Side-chain swaps in a minibinder against an ABM domain-containing protein

The target is an ABM domain-containing protein from Actinomycetes.

Target sequence: MTSAGSNEGGTVLELVVFRAKEGVTRERLLGTVDAVSEWARAQPGFVSRDLTYDAAGDRWVEMIWWTSTADAEASVKAAETSDLCAPMFALIDPESMLFLHGVPQIERVVA

Starting binder: QSEEERRRRRRRRRRAARLFFLYLMIMFMYQTGSLTPEEYKEEKEEFRKIQDELEEAEEEEEEEEEDEEDEEAEEAA

The two are predicted to dock like this:
């Protein structure tokens, strides 16, 4: 049942794992979150965004679901000129970043 | 000075955001097949050179600002 397992609102995961630059507090990074969410909501194919923090590794995990690979890839290019995203981008250590787009291989397993 | 400080911080933020995006685009192009592994390695090396140059330029700006502050203090005296 493709509709039951597809979770039609999200067919491609954008996963970003990163550390903030030295001296950037959690509060300072969190201060940039609302602007990025505002930008993301406006992008074609946006479904949802989660941002979590791994205290043991001192790193952030961002997960954005997109309706298609094409929309996900277009959003990456659109981010270049986003005044809404730039404050968060400035706080990230670029070489710490893991960036990928994942395509679901199984139906979503729910409780 | 407070306003000048805020302007300097905004310039540094803009530079940092552009540097982040440069690295993101290098990774993106590699993952989508637009870069070979050798080109990916070369682009990362170029990124590091650009980052080093920007850090050096920021250090020079700080030294110039310190000199300007000393001159202003001396004139005020």
């Amino acid at each position: 049942m493709t509709s039951a397992g597809s979770n039609e609102g999200g067919t491609v995961l954008e996963l970003v794992v990163f550390r903030a630059k030295e001296g950037v507090t959690r509060e300072r990074l969190l201060g940039t979150v609302d602007a990025v969410s505002e930008w993301a909501r406006a992008q074609p194919g946006f479904v949802s965004r989660d941002l979590t923090y791994d205290a043991a590794g001192d790193r952030w995990v961002e997960m954005i679901w997109w309706t298609s690979t094409a929309d996900a890839e277009a959003s990456v290019k659109a981010a270049e000129t986003s005044d809404l995203c730039a404050p968060m981008f400035a706080l990230i250590d670029p070489e710490s970043m893991l960036f990928l787009h994942g395509v679901p291989q199984i139906e979503r397993v729910v409780a | 000075q407070s306003e000048e400080e805020r302007r300097r911080r905004r310039r540094r933020r803009r530079r940092a955001a552009r540097l982040f995006f440069l690295y993101l685009m290098i990774m993106f192009m590699y993952q989508t097949g637009s870069l070979t592994p050798e080109e990916y390695k070369e682009e990362k090396e170029e990124f590091r050179k650009i980052q080093d140059e920007l850090e050096e330029a920021e250090e020079e700006e700080e030294e110039e600002e310190e000199d300007e502050e000393d001159e202003e203090a001396e004139e005020a005296a």

Nothing was measured in a lab: every structure and every effect below came from computer prediction.

The first step was Y23M/E55D, and the predicted verdict was improved binding. In the binder's first helix, Tyr23 had rested against the target's Pro94 and Glu95, whereas Met23 lay against Pro94 and Met97. A flexible, nonpolar chain may suit that greasy pair better than a ring. Position 55, in the second helix, made no lasting target contact with either residue, but neither swap was tested alone. This design became the reference, the best so far and the base for further swaps.

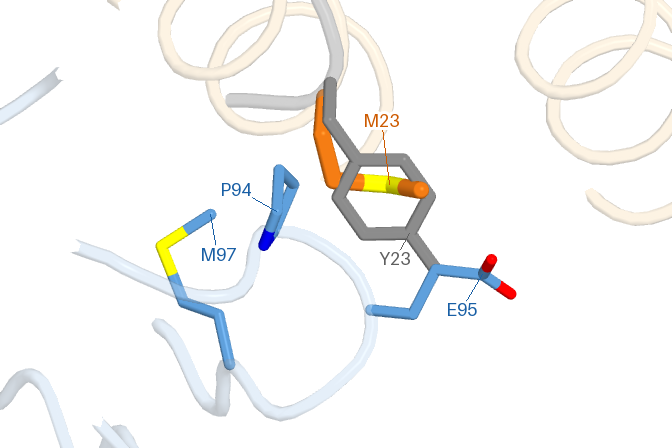
Y23M beside the target's Pro94, Glu95 and Met97, with the old side chain gray, the new one orange and target residues blue. The close-ups each come from a single predicted structure, whose polar contacts are dashed; the text goes by what most predictions agree on, which may be fewer bonds.

When K44L went into the binder's second helix, predicted affinity fell sharply. Neither lysine nor leucine held on to the target, and the only new contact was between the binder's Met23 and the target's Glu95. The contacts did not explain the loss, and Lys44 stayed.

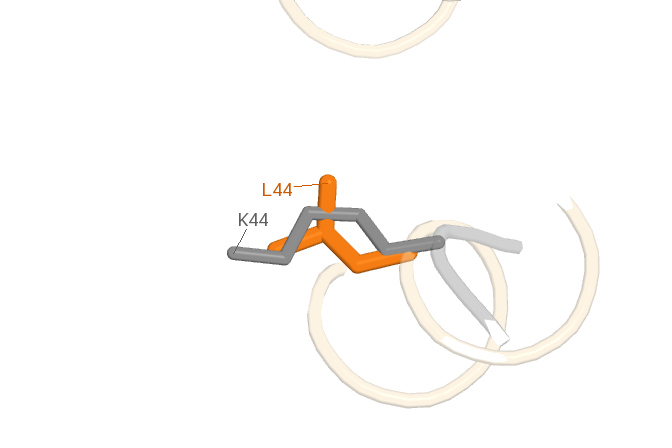
K44L, with no target residue close enough to be drawn.

Under F20L/M23F, modelled binding was impaired. Leu20, in the first helix, kept phenylalanine's contacts with the target's Phe89, Ile92 and Met97 and added Pro94. Phe23 traded the target's Met97 for Glu95, sitting much as the original tyrosine had. Farther along, the binder's Leu24, Met27 and Phe28 each lost a contact, suggesting that the helix had shifted. The pair was dropped.

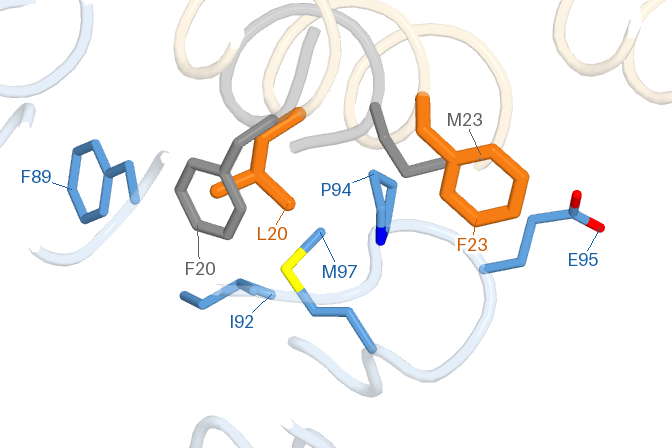
F20L/M23F with the target's Phe89, Ile92, Pro94, Glu95 and Met97.

Following A16I/L19T, predicted affinity decreased steeply relative to the reference. In the first helix, Ala16 had nestled against the target's Ala90, while Leu19 only grazed Pro94. After the swaps, the binder could not be placed reliably on the target. Isoleucine may have crowded a tight spot, and both new residues branch near the backbone, which helices tend to disfavor. Neither was kept.

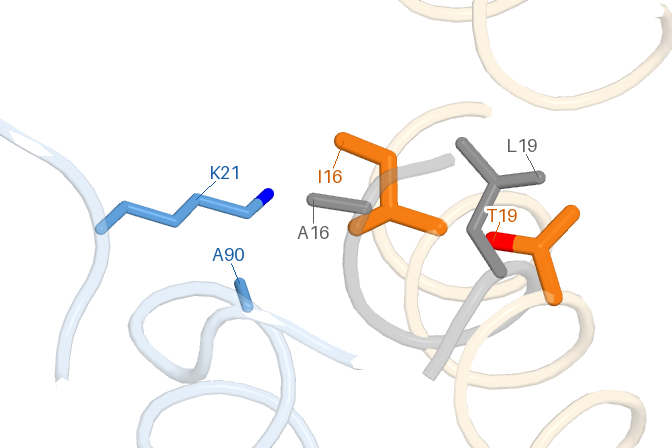
A16I/L19T near the target's Lys21 and Ala90.

The computed verdict on A17L/F28S was essentially unchanged binding. Ala17 had touched the target's Ala86, and the longer leucine also reached Phe89 and Ala90. Three helical turns away, Phe28 had covered the target's Glu73, Val76, Lys77 and Phe99, but serine only brushed Phe99. A gain may have offset a loss, or neither position mattered much. The reference stood.

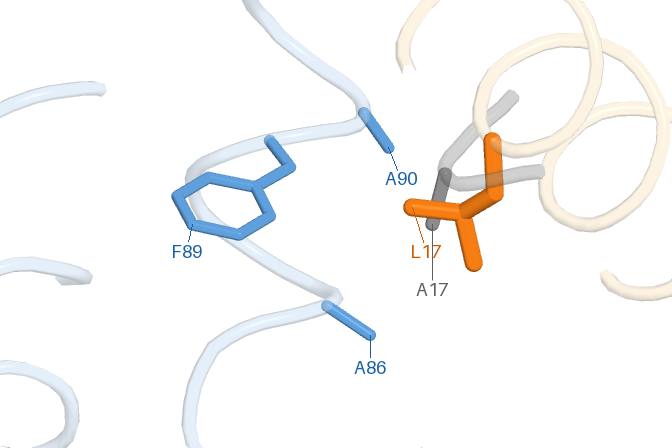
A17L with the target's Ala86, Phe89 and Ala90.

With F20M in the binder, predicted affinity held about level. Methionine met the same target residues as phenylalanine: Phe89, Ile92 and Met97. This hydrophobic patch apparently did not require an aromatic partner. With nothing gained, Phe20 remained.

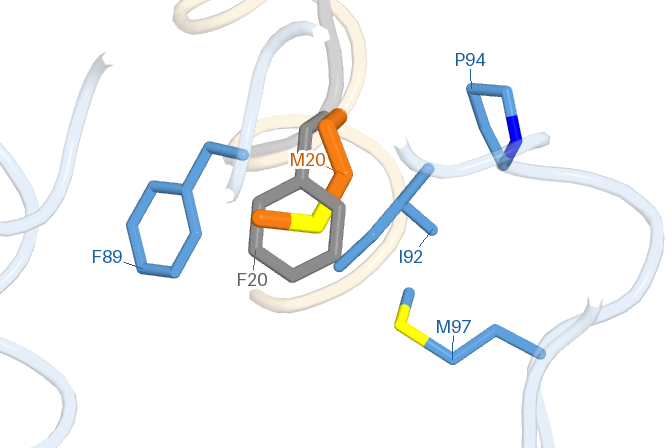
F20M with the target's Phe89, Ile92, Pro94 and Met97.

Modelled binding under F28R/E58I was roughly preserved. Arg28 gave up phenylalanine's broad contact and only skimmed the target's Glu73 and Phe99, forming no salt bridge. Position 58, in the second helix, had no stable contact before or after. Losing the ring at 28 had again cost little, suggesting that it contributed less than its footprint implied. The swaps were not adopted.

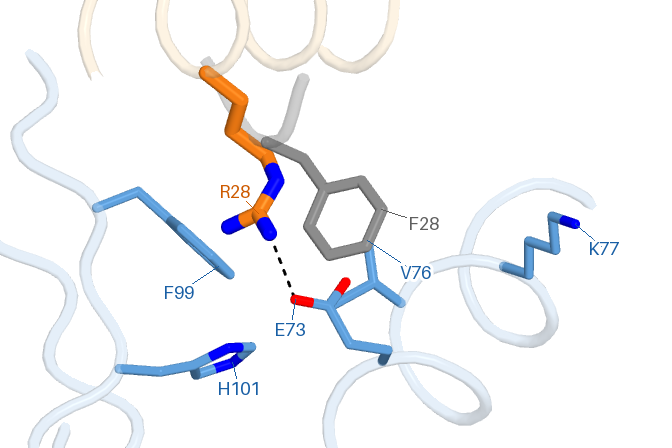
F28R with the target's Glu73, Val76, Lys77, Phe99 and His101.

Relative to the reference, predicted affinity decreased after F21N/L24Y. Phe21 had leaned on the target's Glu80, and asparagine touched both Glu80 and Phe89. Leu24, a turn along the first helix, had sat among the target's Val76, Met97 and Phe99. Tyrosine hydrogen-bonded to the target's Glu14 but lost Met97. The new bond may not have repaid a poorer nonpolar fit, or the loss of the ring at 21 may have hurt. Both swaps were discarded.

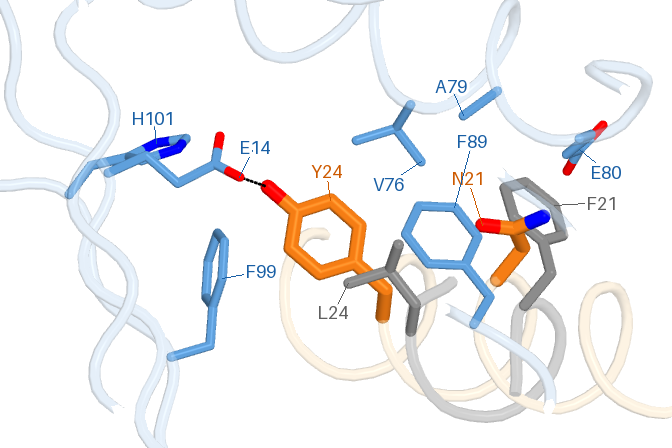
F21N/L24Y with target residues including Glu14, Val76, Glu80, Phe89 and Phe99.

The predicted verdict on L24Y/R48N was greatly reduced binding, and no dependable bound arrangement emerged. Besides replacing Leu24, this step removed the salt bridge from Arg48, in the binder's second helix, to the target's Glu95. Asparagine is too short and lacks the charge to replace it. Tyr24 had still allowed docking in the previous step, which cast suspicion on R48N without isolating it. The reference was retained.

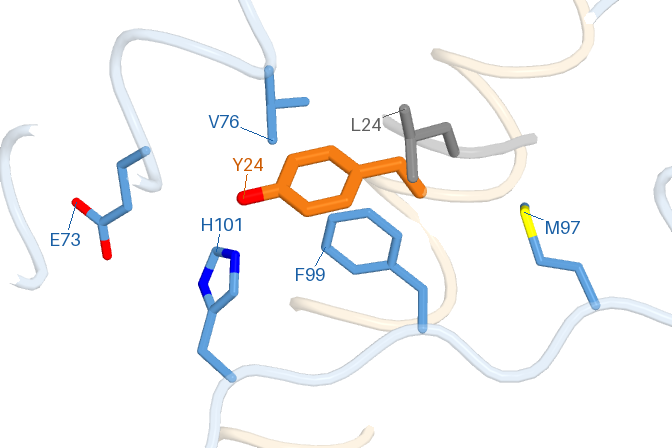
L24Y with the target's Glu73, Val76, Met97, Phe99 and His101.

When A16V/Q31L was introduced, computed affinity dropped heavily, and the binder's position became uncertain. Valine added bulk where Ala16 had met the target's Ala90. Gln31, far along the same helix, had touched the target's Phe99 and Leu100 and hydrogen-bonded to the backbone of Phe99, a bond that leucine's side chain cannot make. Either change could have been responsible, and both were set aside.

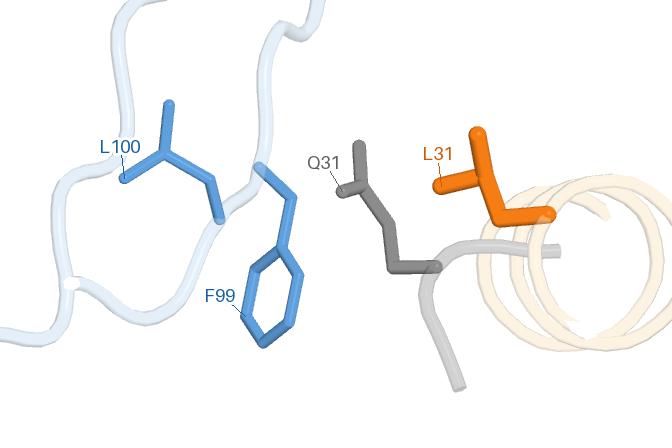
Q31L with the target's Phe99 and Leu100.

Under F21N/L24W, predicted binding was severely impaired. Asn21 again touched the target's Glu80 and Phe89, while Trp24 kept Val76 and Phe99, gained Phe89 and lost Met97. This design differed from F21N/L24Y only at position 24 and fared worse, perhaps because tryptophan was too bulky or missed tyrosine's hydrogen bond. It was not carried forward.

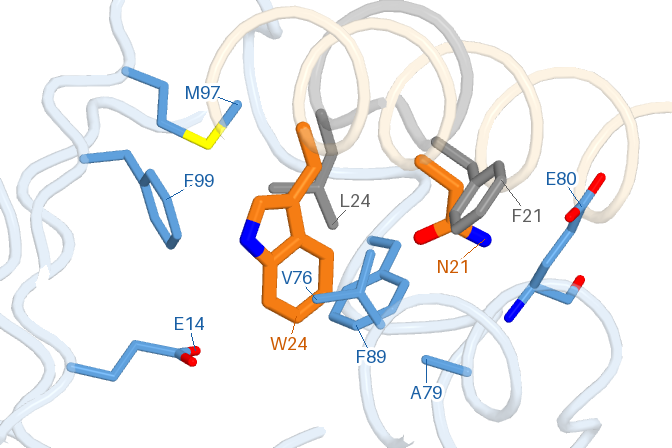
F21N/L24W with target residues including Val76, Glu80, Phe89, Met97 and Phe99.

Predicted affinity increased over the reference following R10L/R13Q, early in the first helix. Arg13 had lain against the target's Pro87 and Ala90, and glutamine settled on Ala86 and Pro87. Position 10 made no consistent contact either way, and the binder's Met23 picked up the target's Glu95. A neutral residue may suit this small nonpolar surface, and thinning a dense run of arginines may have eased repulsion within the helix, but the two effects were not separated. This design became the reference.

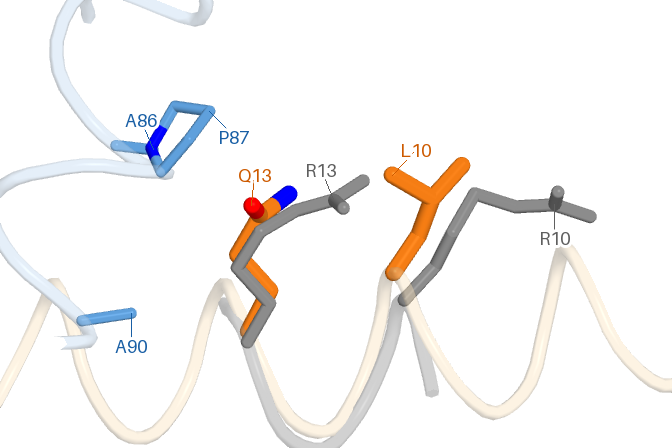
R10L/R13Q with the target's Ala86, Pro87 and Ala90.

For F21H/L24R, the modelled verdict was little change in binding. Phe21 had rested on the target's Ala79 and Glu80, while histidine kept only Glu80 and hydrogen-bonded to it. Arg24 left the target's Val76 and Met97, stayed on Phe99 and formed a salt bridge with Glu14. Polar bonds seemed to make up for the lost nonpolar contact, but no more, so the reference stood.

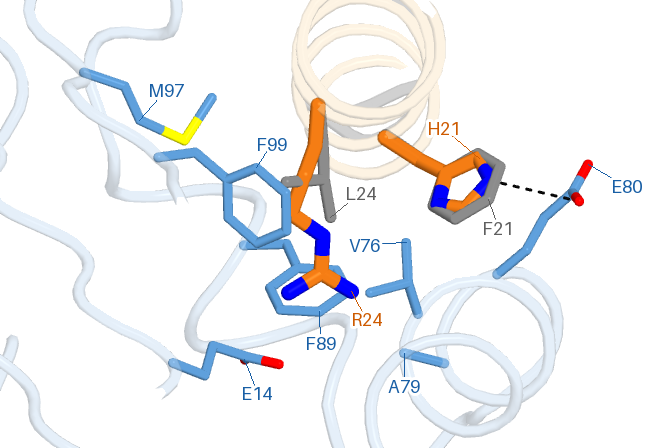
F21H/L24R with target residues including Glu14, Ala79, Glu80 and Phe99.

With M25R added to the first helix, predicted affinity stayed about the same. Met25 had scarcely reached the target's Val76, whereas arginine formed a salt bridge with Glu80. The binder's Leu10, Gln13 and Arg14 gained contacts while its Leu24, Met27 and Phe28 each lost one, so the grip may simply have moved along the helix. Met25 was kept.

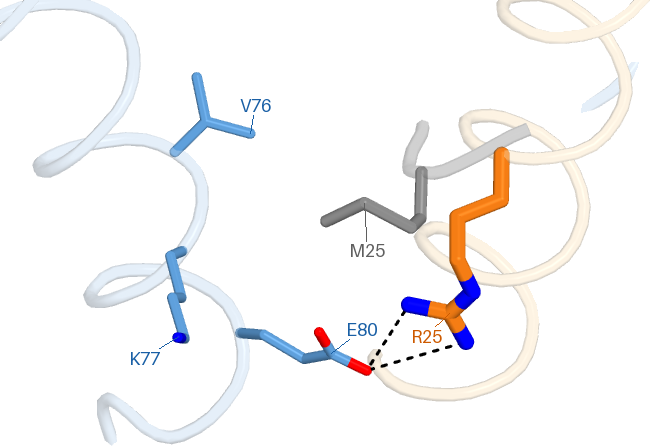
M25R with the target's Val76, Lys77 and Glu80.

Computed binding was impaired under R14F/L24K. The binder's Arg14 had no regular partner, and phenylalanine there reached the target's Ala86. Lys24 lost the target's Val76, kept Met97 and Phe99, and formed a salt bridge with the target's Glu14. Arginine had made that bridge without a net loss, so positive charge at 24 was an unlikely sole cause. Losing Arg14, which had paired with the target's Asp83 in the previous step, may have contributed. Both swaps were dropped.

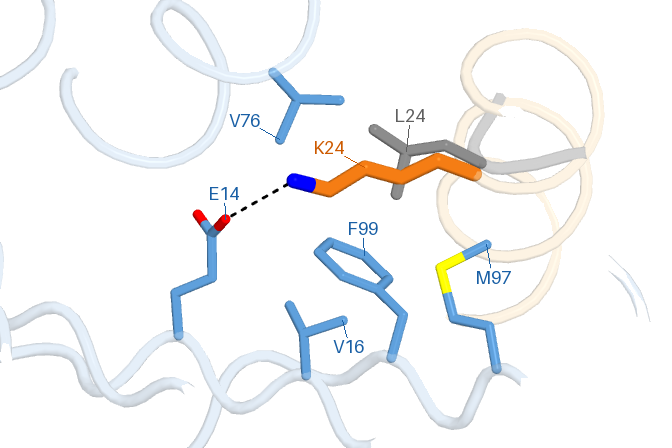
L24K with the target's Glu14, Val16, Val76, Met97 and Phe99.

Compared with the reference, predicted affinity decreased sharply following A16F. Phenylalanine touched the target's Ala90 just as alanine had. The binder's Arg14 gained a salt bridge to the target's Asp83, but its Met23, Met27 and Gln31 lost hold of the target's Met97, Phe99 and Leu100, respectively. The ring may have wedged the helix away. This lone swap agreed with the paired isoleucine and valine results in suggesting little room at position 16, and alanine stayed.

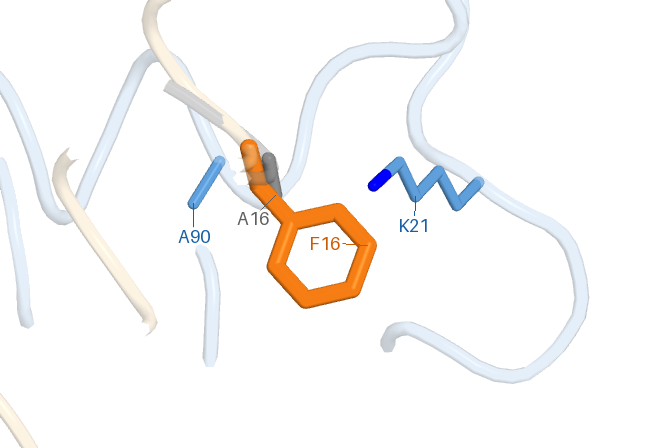
A16F with the target's Lys21 and Ala90.

The predicted verdict on Q13N/F28M was much the same binding as before. Asn13, a shorter amide, kept glutamine's contacts with the target's Ala86 and Pro87. Met28 only just met the target's Phe99, where the ring had also covered Glu73 and Val76. Position 28 again appeared tolerant, and the reference did not change.

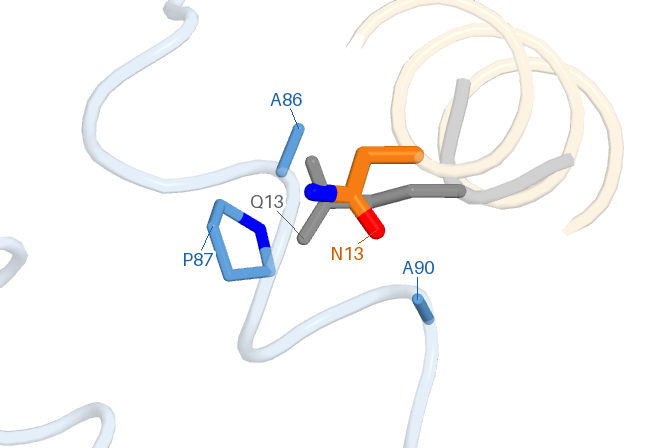
Q13N with the target's Ala86, Pro87 and Ala90.

When F20L went in alone, predicted affinity rose. Leucine kept the target's Phe89, Ile92 and Met97 and added Pro94, perhaps because a compact, branched chain fitted the patch more closely. The binder's Leu10 and Arg14 engaged the target's Asp83 and Gln13 reached Ala90, while Ala17, Met23 and Leu24 each lost a contact. The earlier loss with F20L/M23F therefore probably came from Phe23, although positions 10 and 13 had also changed since then. This design became the reference.

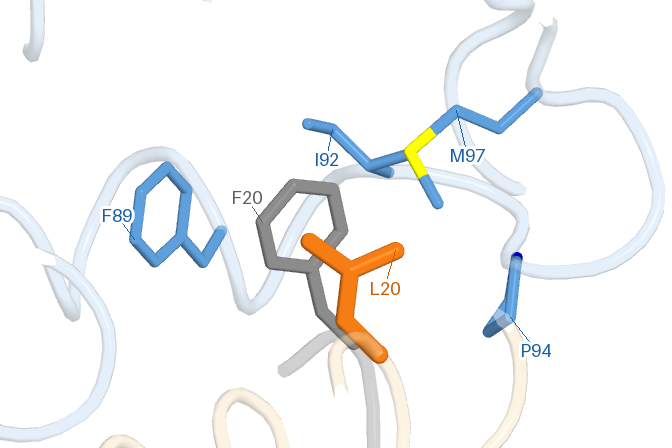
F20L with the target's Phe89, Ile92, Pro94 and Met97.

That design, carrying R10L/R13Q/F20L/Y23M/E55D, was the best overall. It had a confidently modelled interface and was predicted to bind far better than the starting binder.

Final binder: QSEEERRRRLRRQRRAARLLFLMLMIMFMYQTGSLTPEEYKEEKEEFRKIQDELDEAEEEEEEEEEDEEDEEAEEAA

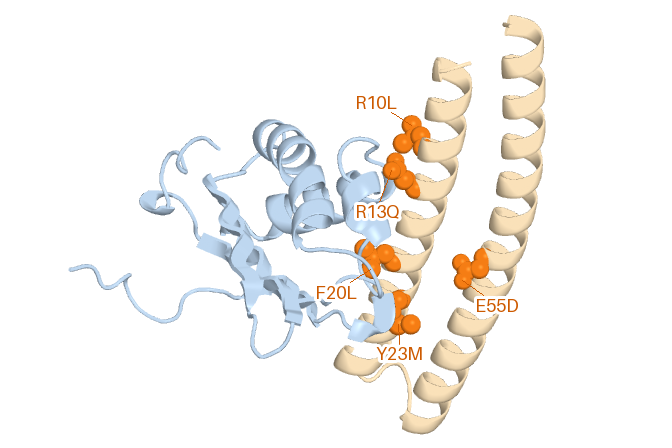
The final complex, with the target pale blue, the binder pale orange and the side chains that differ from the start as orange spheres.

For this target, the predictions favored a helix laying moderately sized nonpolar side chains over the target's Phe89, Ile92, Pro94, Met97 and Phe99. At the center, binder position 20 did best with leucine, flanked by methionine at 23 and leucine at 24. Phe21 covered the target's Val76, Ala79, Glu80 and Phe89, though His21 with Arg24 offered a comparable polar alternative. Binder position 16 needed to stay small, as alanine, against the target's Ala90.

Around that core, the predictions favored a neutral amide at binder position 13, introduced together with Leu10, and keeping Arg14 and Arg48 opposite the target's Asp83 and Glu95. They also supported keeping Lys44, for reasons the contacts did not reveal, and more tentatively Gln31. Position 28 accepted varied side chains, and an extra salt bridge from 25 brought no predicted gain. The changes to avoid were bulk at 16 and, on evidence from paired swaps, aromatic rings at 23 and 24.